Side-chain requirements of a minibinder against an acyl-CoA thioesterase

The site considered here, on an acyl-CoA thioesterase from an Elusimicrobiota bacterium, poses a mixed chemical problem. A binder must satisfy the backbone hydrogen bonds of a β-strand, accommodate its charged side chains and cover the nonpolar surface between that strand and a neighbouring helix. All structures and binding effects described here are computed rather than measured.

Target sequence: MHITKEQIYYYDTDAEGVVYYGNYMRFLEVARTKFVEDLGFNLKKLADDGFLFAIRKQEIDYKAPVFYGETIEIRTRVDEISPYRMRFYYEIYNSKGQKTTVARTDMVSVNRSFHLSEMSEDLFNKVKETIEKEGH

Starting design: MERLSVFEFAGIRARITFKRSGDGFRVVVELEVLDDDVDLATVDRLFPALWQFAADAARGRDADEPYLARQAEDYGLPGFTPVSKRFSS

Here is the predicted structure of the unmutated complex.
């Protein structure tokens, strides 16, 4: 699985030092962005070429809180793909190695008019390769 | 405990599910496109605010519709109106 790390700052947390549950969306976006970049793609360039993505479903299972001052580890993969759809799967671990969070993001591929459209063939093939390697 | 809240705006239906899971909880937000000419770009840009609303509302607060509608306004979700609320056991 792809690994990213994020530092938790005071700004991320409530008065008790617990990360706001809404702020997890930023962590997930950074993680999936870096996943795609490490495959050799640039999301801005893909968008400029007419290959955009939109969220249709988000799921987060908050198993345990994350606190100010921690560095979290986010493990990311794609667990389902077709020419129009891609589902990201995430696990978040706190600084003690505890799995605090499991999440999924169902994304659809869209054009500049935000109608469903096939994703870049190169991206689709490259991501599909990662699924085959994880499943074998 | 499990709760389902449904909101509609701009030809989109947002289904928000909350479920207690051990000492934690699970939130799901799923969008359903109701017709072909909806402004999906605006919907997509509002998704982070929708998630913040959903995650905060799910933390065990009473979820009556007037409270939820006012809360959605505070998160900058224009025209976001409750359609129905139901619990499943």
């Amino acid at each position: 699985m792809h690994i990213t790390k994020e530092q938790i700052y005071y700004y991320d947390t409530d008065a008790e030092g617990v990360v706001y549950y809404g702020n997890y969306m930023r962590f997930l976006e950074v993680a999936r962005t870096k996943f795609v970049e490490d495959l050799g793609f640039n999301l801005k360039k893909l968008a400029d070429d007419g290959f955009l993505f939109a969220i249709r479903k988000q799921e987060i299972d908050y198993k345990a809180p994350v606190f100010y001052g921690e560095t979290i580890e986010i493990r990311t993969r794609v667990d389902e793909i077709s020419p129009y759809r891609m589902r990201f799967y995430y696990e978040i671990y706190n600084s003690k190695g505890q799995k605090t969070t499991v999440a999924r993001t169902d994304m659809v591929s869209v054009n500049r008019s935000f109608h469903l459209s096939e994703m870049s063939e190169d991206l689709f093939n490259k991501v599909k390769e990662t699924i085959e390697k994880e499943g074998h | 405990m499990e709760r389902l809240s449904v909101f509609e705006f701009a030809g989109i239906r947002a289904r928000i599910t909350f479920k207690r899971s051990g000492d934690g909880f699970r939130v799901v937000v799923e969008l359903e496109v109701l017709d072909d000419d909806v402004d999906l770009a605006t919907v997509d840009r509002l998704f982070p605010a929708l998630w913040q609303f959903a995650a905060d509302a799910a933390r065990g607060r009473d979820a009556d519709e007037p409270y939820l509608a006012r809360q959605a306004e505070d998160y900058g979700l224009p025209g976001f109106t409750p359609v129905s609320k139901r619990f499943s056991s």

The 89-residue starting design pairs its third strand with the target's strand and lays its first helix alongside. Each mutant is compared with the reference, the best design so far, which is initially the starting design. Substitutions are always in the binder, and target residues are identified as such.

(1) Phe47→Leu alters a first-helix residue that packs against target Met25, Ile55 and Gln58. Its predicted consequence for complex formation is a loss. Leucine only grazes target Ile55, and binder Ala41 loses contact with target Phe114. The smaller side chain probably cannot span the gap between the target's helix and strand.

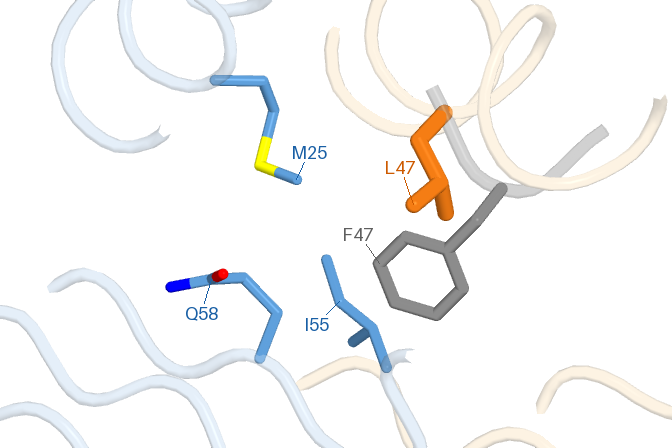
Phe47→Leu beside target Met25, Ile55 and Gln58, with the old side chain in gray, the new one in orange and target residues in blue. Throughout, dashed lines are the polar contacts of just the one model drawn; the discussion ignores those that don't recur across predictions.

(2) Phe25→Ile falls in the third strand, where phenylalanine touches target Tyr21 and Tyr62 and shares a backbone hydrogen bond with the latter. When it is introduced into the reference, predicted binding holds steady. Isoleucine keeps these contacts, suggesting that a branched hydrocarbon serves as well as a ring.

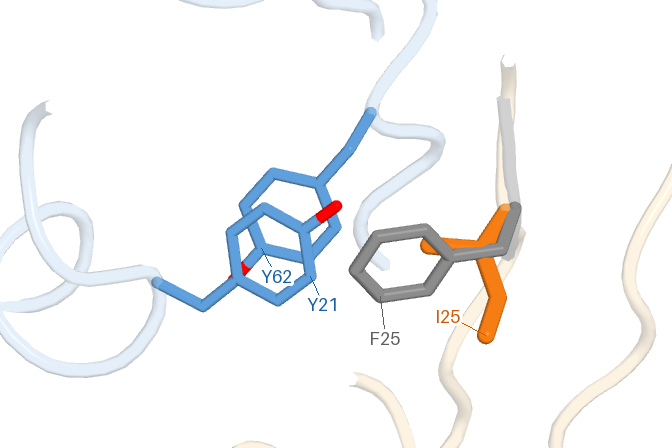
Phe25→Ile beside target Tyr21 and Tyr62.

(3) Ala41→Leu enlarges a first-helix residue that rests on target Phe114. The modelled complex is essentially no different in strength. Leucine meets the same ring and finds no other partner, so the extra bulk appears to add little.

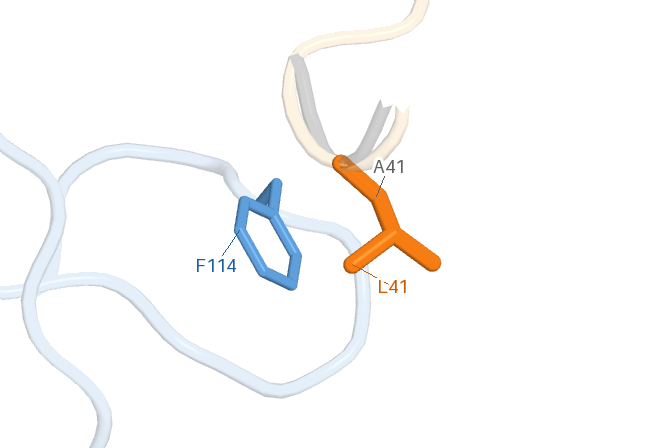
Ala41→Leu beside target Phe114.

(4) Val27→Met changes a strand residue that contacts target Tyr62 and pairs through its backbone with target Ile60. With the reference as the baseline, predicted affinity stays level. The pairing survives and the tyrosine contact disappears, while binder Gln52 gains a hydrogen bond to the backbone of target Gly22. These changes may offset each other.

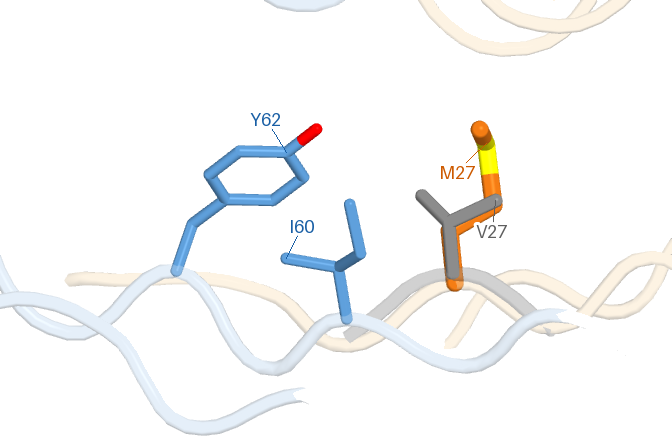
Val27→Met beside target Ile60 and Tyr62.

(5) Asp44→Gln replaces a first-helix acid that lies against target Ala54. The computed effect on complex formation is negligible. Glutamine retains that contact and hydrogen-bonds to the backbone of target Ile55, and binder Glu30 forms a salt bridge with target Arg56. The cost of ordering a longer side chain may cancel the benefit.

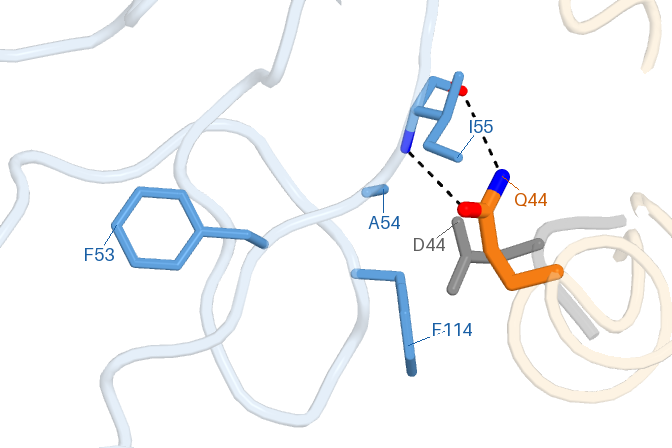
Asp44→Gln beside target Phe53, Ala54, Ile55 and Phe114.

(6) Arg59→Ala shortens a first-helix side chain that leans on target Tyr21. Binding to the target is predicted to remain about the same. Alanine still reaches the tyrosine, which seems sufficient in this background. No substitution has yet been carried forward.

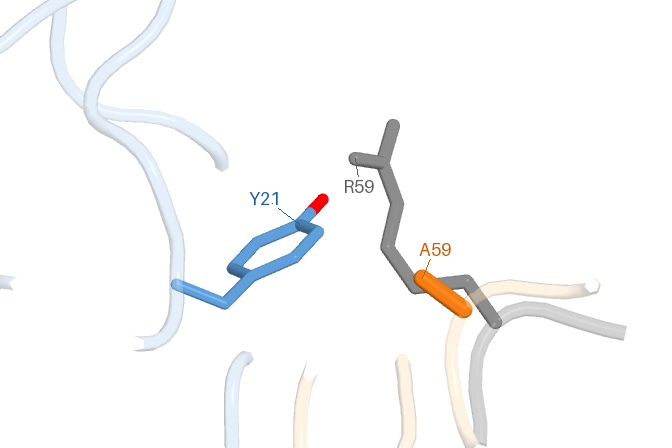
Arg59→Ala beside target Tyr21.

(7) Trp51→Phe concerns a first-helix residue that packs against target Met25, Gln58, Glu59 and Ile60 and hydrogen-bonds to target Tyr62. When it is introduced, the modelled complex is tighter. Phenylalanine gives up the hydrogen bond and the glutamate contact, but packs against Tyr62 and keeps the other partners. Binder Asp39, Leu40 and Asp44 gain contacts with target Phe114, Ala54 and Ile55, respectively. The smaller ring plausibly lets the helix seat better along its length. This mutant becomes the reference.

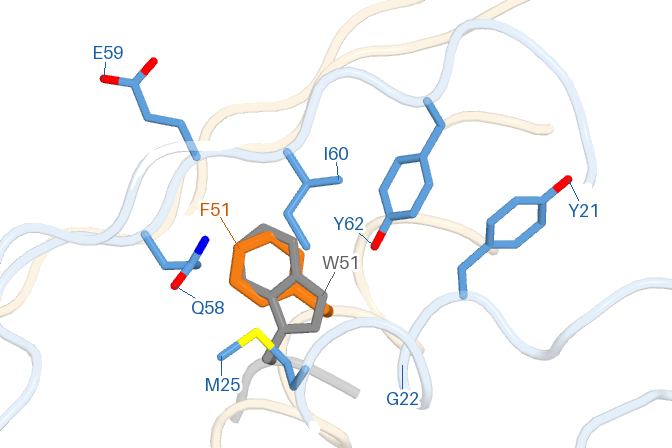
Trp51→Phe beside target Tyr21, Gly22, Met25, Gln58, Glu59, Ile60 and Tyr62.

(8) Arg59→Ala is now made alongside Phe51, with the arginine still resting on target Tyr21. Relative to this reference, it lowers predicted affinity. Alanine again touches the tyrosine, so the contacts do not explain the difference from mutant 6. A substitution's effect can evidently depend on its background.

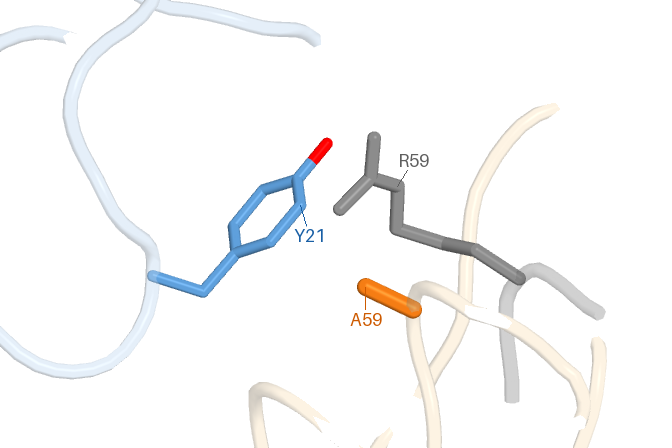
Arg59→Ala in the Phe51 background, beside target Tyr21.

(9) Leu31→Phe places a ring on a strand residue whose backbone pairs with target Arg56. The predicted consequence for complex formation is a large loss. The backbone bond persists, and the ring gains no target partner. Crowding within the binder is possible, but the contacts do not establish a cause.

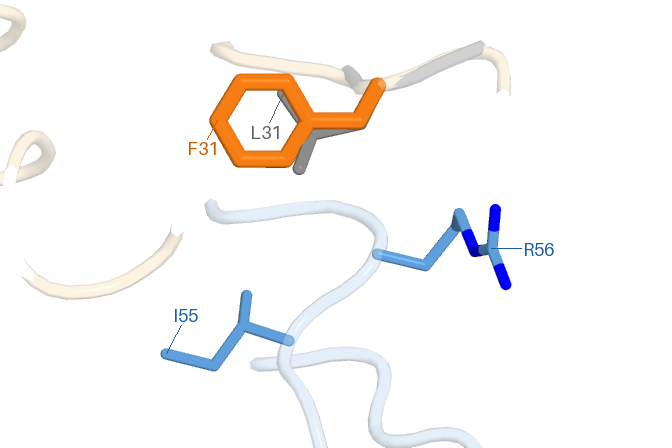
Leu31→Phe beside target Ile55 and Arg56.

(10) Pro48→Leu replaces a first-helix proline that touches target Met25. Predicted binding declines sharply. Leucine keeps that contact, and new ones appear elsewhere, including a salt bridge from binder Arg26 to target Asp61. However, binder Asp44 loses its packing and hydrogen bond with target Ile55, and binder Gln52 loses its bond to the backbone of target Tyr21. Proline's compact, rigid ring may be what positions this helix.

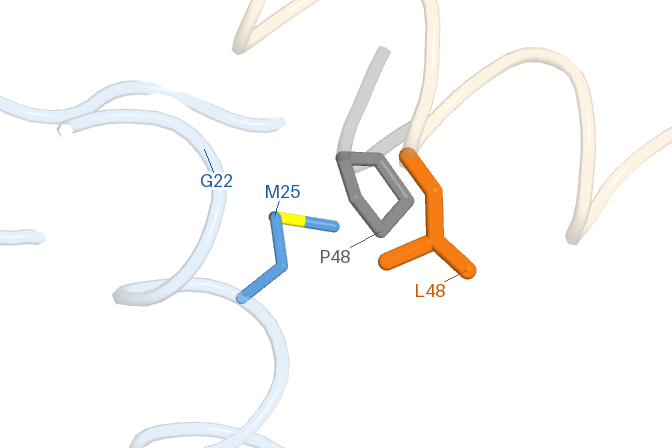
Pro48→Leu beside target Gly22 and Met25.

(11) Asp44→Glu lengthens an acid that, in the current reference, touches target Ala54 and Ile55 and hydrogen-bonds to the Ile55 backbone. The modelled complex is neither clearly tighter nor weaker. Glutamate preserves these interactions, and binder Pro48 gains contact with target Gly22. Extra reach appears to offer little, and the Phe51 reference stands.

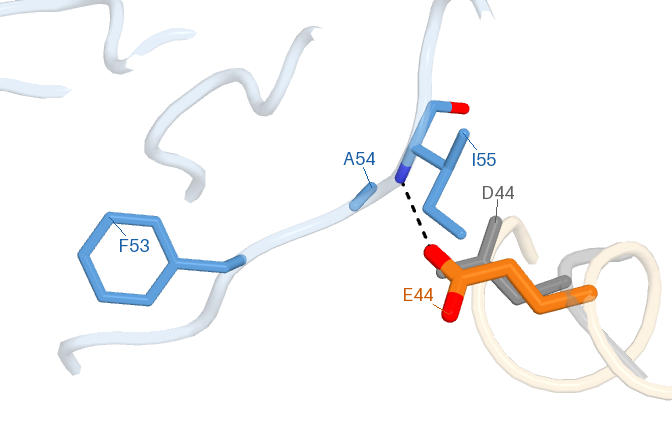
Asp44→Glu beside target Phe53, Ala54 and Ile55.

(12) Asp44→Asn turns the same acid, lying against target Ala54 and Ile55, into an amide of similar size. Against the reference, it raises predicted affinity. Asparagine leaves Ala54 but keeps the packing and hydrogen bond with Ile55. Binder Asp37 now hydrogen-bonds to target His115, while target Arg56 gains packing from binder Leu40 and a further bond to the backbone of binder Leu31. Since neither glutamine nor glutamate helped, the likely advantage is a side chain both short and uncharged, which is inexpensive to order and to remove from water. This mutant becomes the reference.

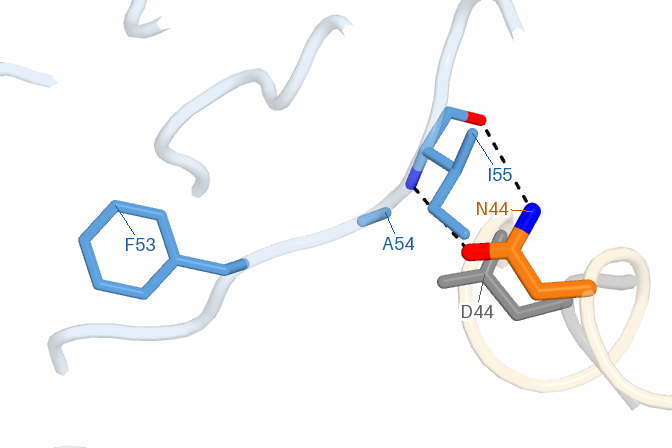
Asp44→Asn beside target Phe53, Ala54 and Ile55.

(13) Phe25→Ile is repeated in the new reference, where phenylalanine still lies against target Tyr21 and Tyr62. The computed result is no appreciable difference in complex formation. Isoleucine preserves the packing and backbone pairing, and binder Gln52 adds packing against target Tyr21. Aromaticity again seems dispensable here.

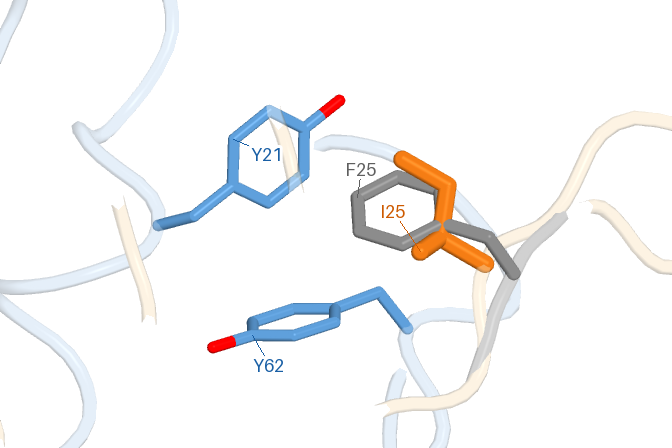
Phe25→Ile in the Asn44 and Phe51 background, beside target Tyr21 and Tyr62.

(14) Tyr75→His alters a second-helix residue with no persistent target contact. Predicted binding holds steady. Histidine is likewise out of contact, and the fold presumably accommodates either ring.

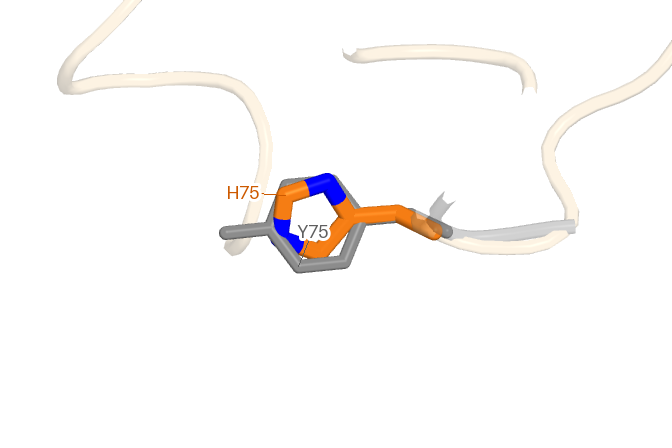
Tyr75→His, with no target residue close enough to be drawn.

(15) Asp39→Thr changes a loop residue just before the first helix that packs against target Phe114. The modelled complex is much weaker. Threonine scarcely meets the ring, and binder Asp37 and Leu40 lose their interactions with target His115 and Arg56, respectively. Aspartate often stabilizes the start of a helix, and may here hold a loop shape that threonine does not.

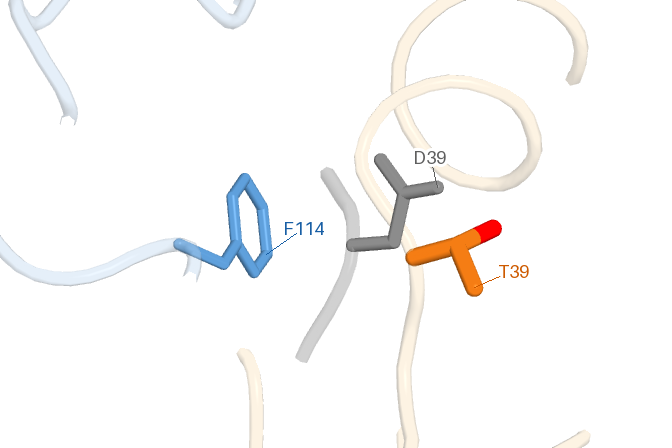
Asp39→Thr beside target Phe114.

(16) Leu46→Thr affects a first-helix residue that makes no lasting contact with the target. It lowers predicted affinity greatly. Threonine makes none either, but binder Asp37, Asp39 and Leu40 lose their respective contacts with target His115, Phe114 and Arg56. Binder Val33 and Leu40 meet target Phe114 instead. A polar, β-branched residue probably disturbs the helix or its internal packing, displacing the adjoining loop.

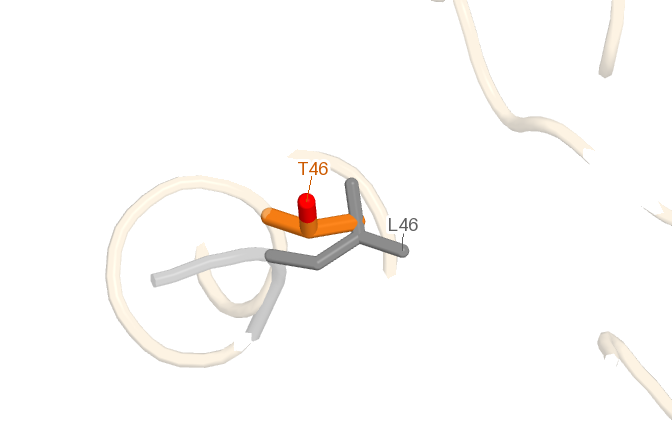
Leu46→Thr, with no target residue close enough to be drawn.

(17) Arg26→Leu replaces a strand residue that lies across target Glu59 and Asp61 and forms a salt bridge with the glutamate. The predicted effect on complex formation is a severe loss. Leucine touches only Asp61, and the interactions with target Arg56 and His115 gained in mutant 12 disappear. A hydrocarbon cannot complement this acidic patch, which is the likely reason.

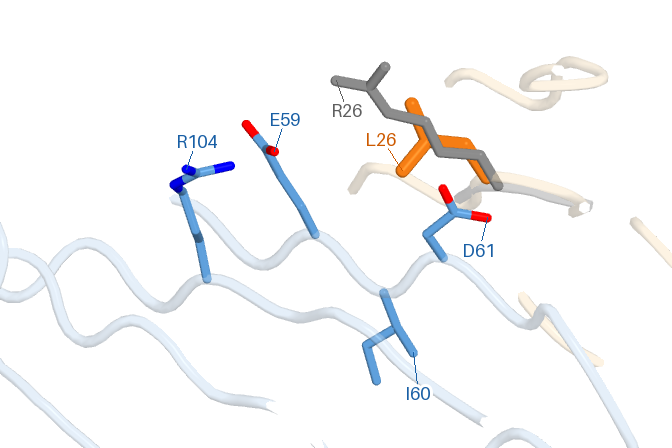
Arg26→Leu beside target Glu59, Ile60, Asp61 and Arg104.

(18) Gln52→Arg changes a first-helix amide that hydrogen-bonds to the backbone of target Tyr21 and Gly22. Predicted binding falls steeply. Arginine merely packs against Gly22. Binder Asn44 gains a bond to the backbone of target Phe53, but binder Asp37 and Asp39 lose their target contacts, and Leu40 trades target Arg56 for Phe114. Glutamine can both accept and donate hydrogen bonds, whereas arginine's side chain only donates, and so probably suits this backbone poorly.

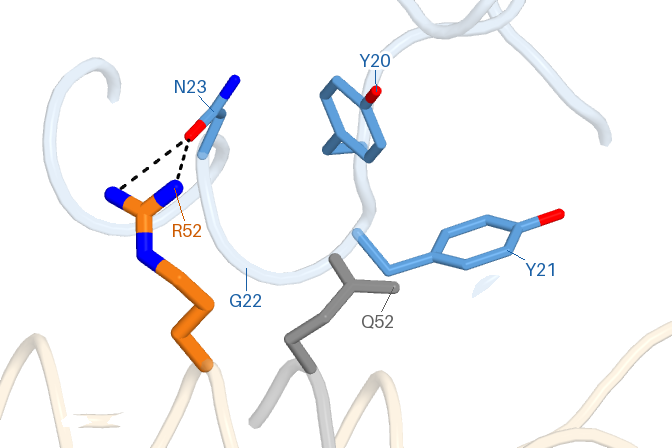
Gln52→Arg beside target Tyr20, Tyr21, Gly22 and Asn23.

(19) Pro48→Asp introduces an acid where proline now touches target Gly22 and Met25. The modelled complex is far weaker. Aspartate retains only Met25, and although binder Asn44 gains contact with target Ala54, binder Asp37 and Leu40 separate from target His115 and Arg56. Because nonpolar leucine was also costly, losing proline's shape is a likelier common cause than charge.

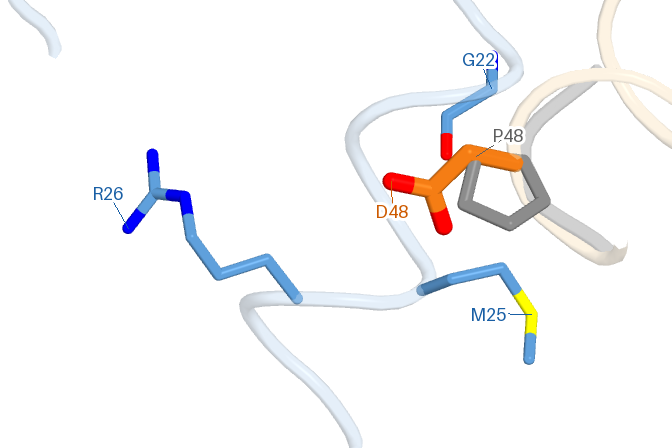
Pro48→Asp beside target Gly22, Met25 and Arg26.

The best design overall is mutant 12, which carries Trp51→Phe and Asp44→Asn. It is predicted to bind far better than the starting design, through a confidently modelled interface.

Final design: MERLSVFEFAGIRARITFKRSGDGFRVVVELEVLDDDVDLATVNRLFPALFQFAADAARGRDADEPYLARQAEDYGLPGFTPVSKRFSS

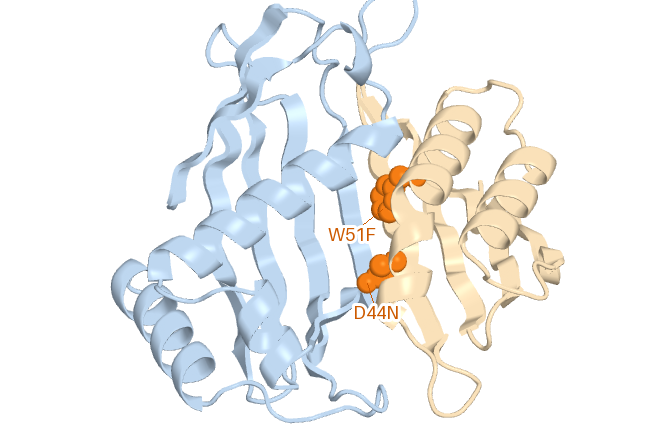
The final complex, with the target in pale blue, the binder in pale orange and the side chains that differ from the start as orange spheres.

For this target, the predictions favor a binder strand that pairs with target Arg56, Gln58, Ile60 and Tyr62. On that strand, they favor arginine at position 26 opposite the acidic patch, leucine over phenylalanine at 31, and either phenylalanine or isoleucine at 25. On the binder's first helix, they favor phenylalanines at 47 and 51 to cover target Met25 and the adjacent strand, with proline at 48. Backbone hydrogen bonds are best served by a short, neutral amide at 44, facing target Ile55, and by glutamine at 52, facing target Tyr21 and Gly22. Arginine is preferred at 59 once Phe51 is present, and binder Asp39 and Leu46 appear to support the contacts near target Phe114 and His115. The predictions argue against shrinking 47 to leucine, enlarging 51 to tryptophan, putting leucine at 26 or arginine at 52, replacing the proline, or placing threonine at 39 or 46.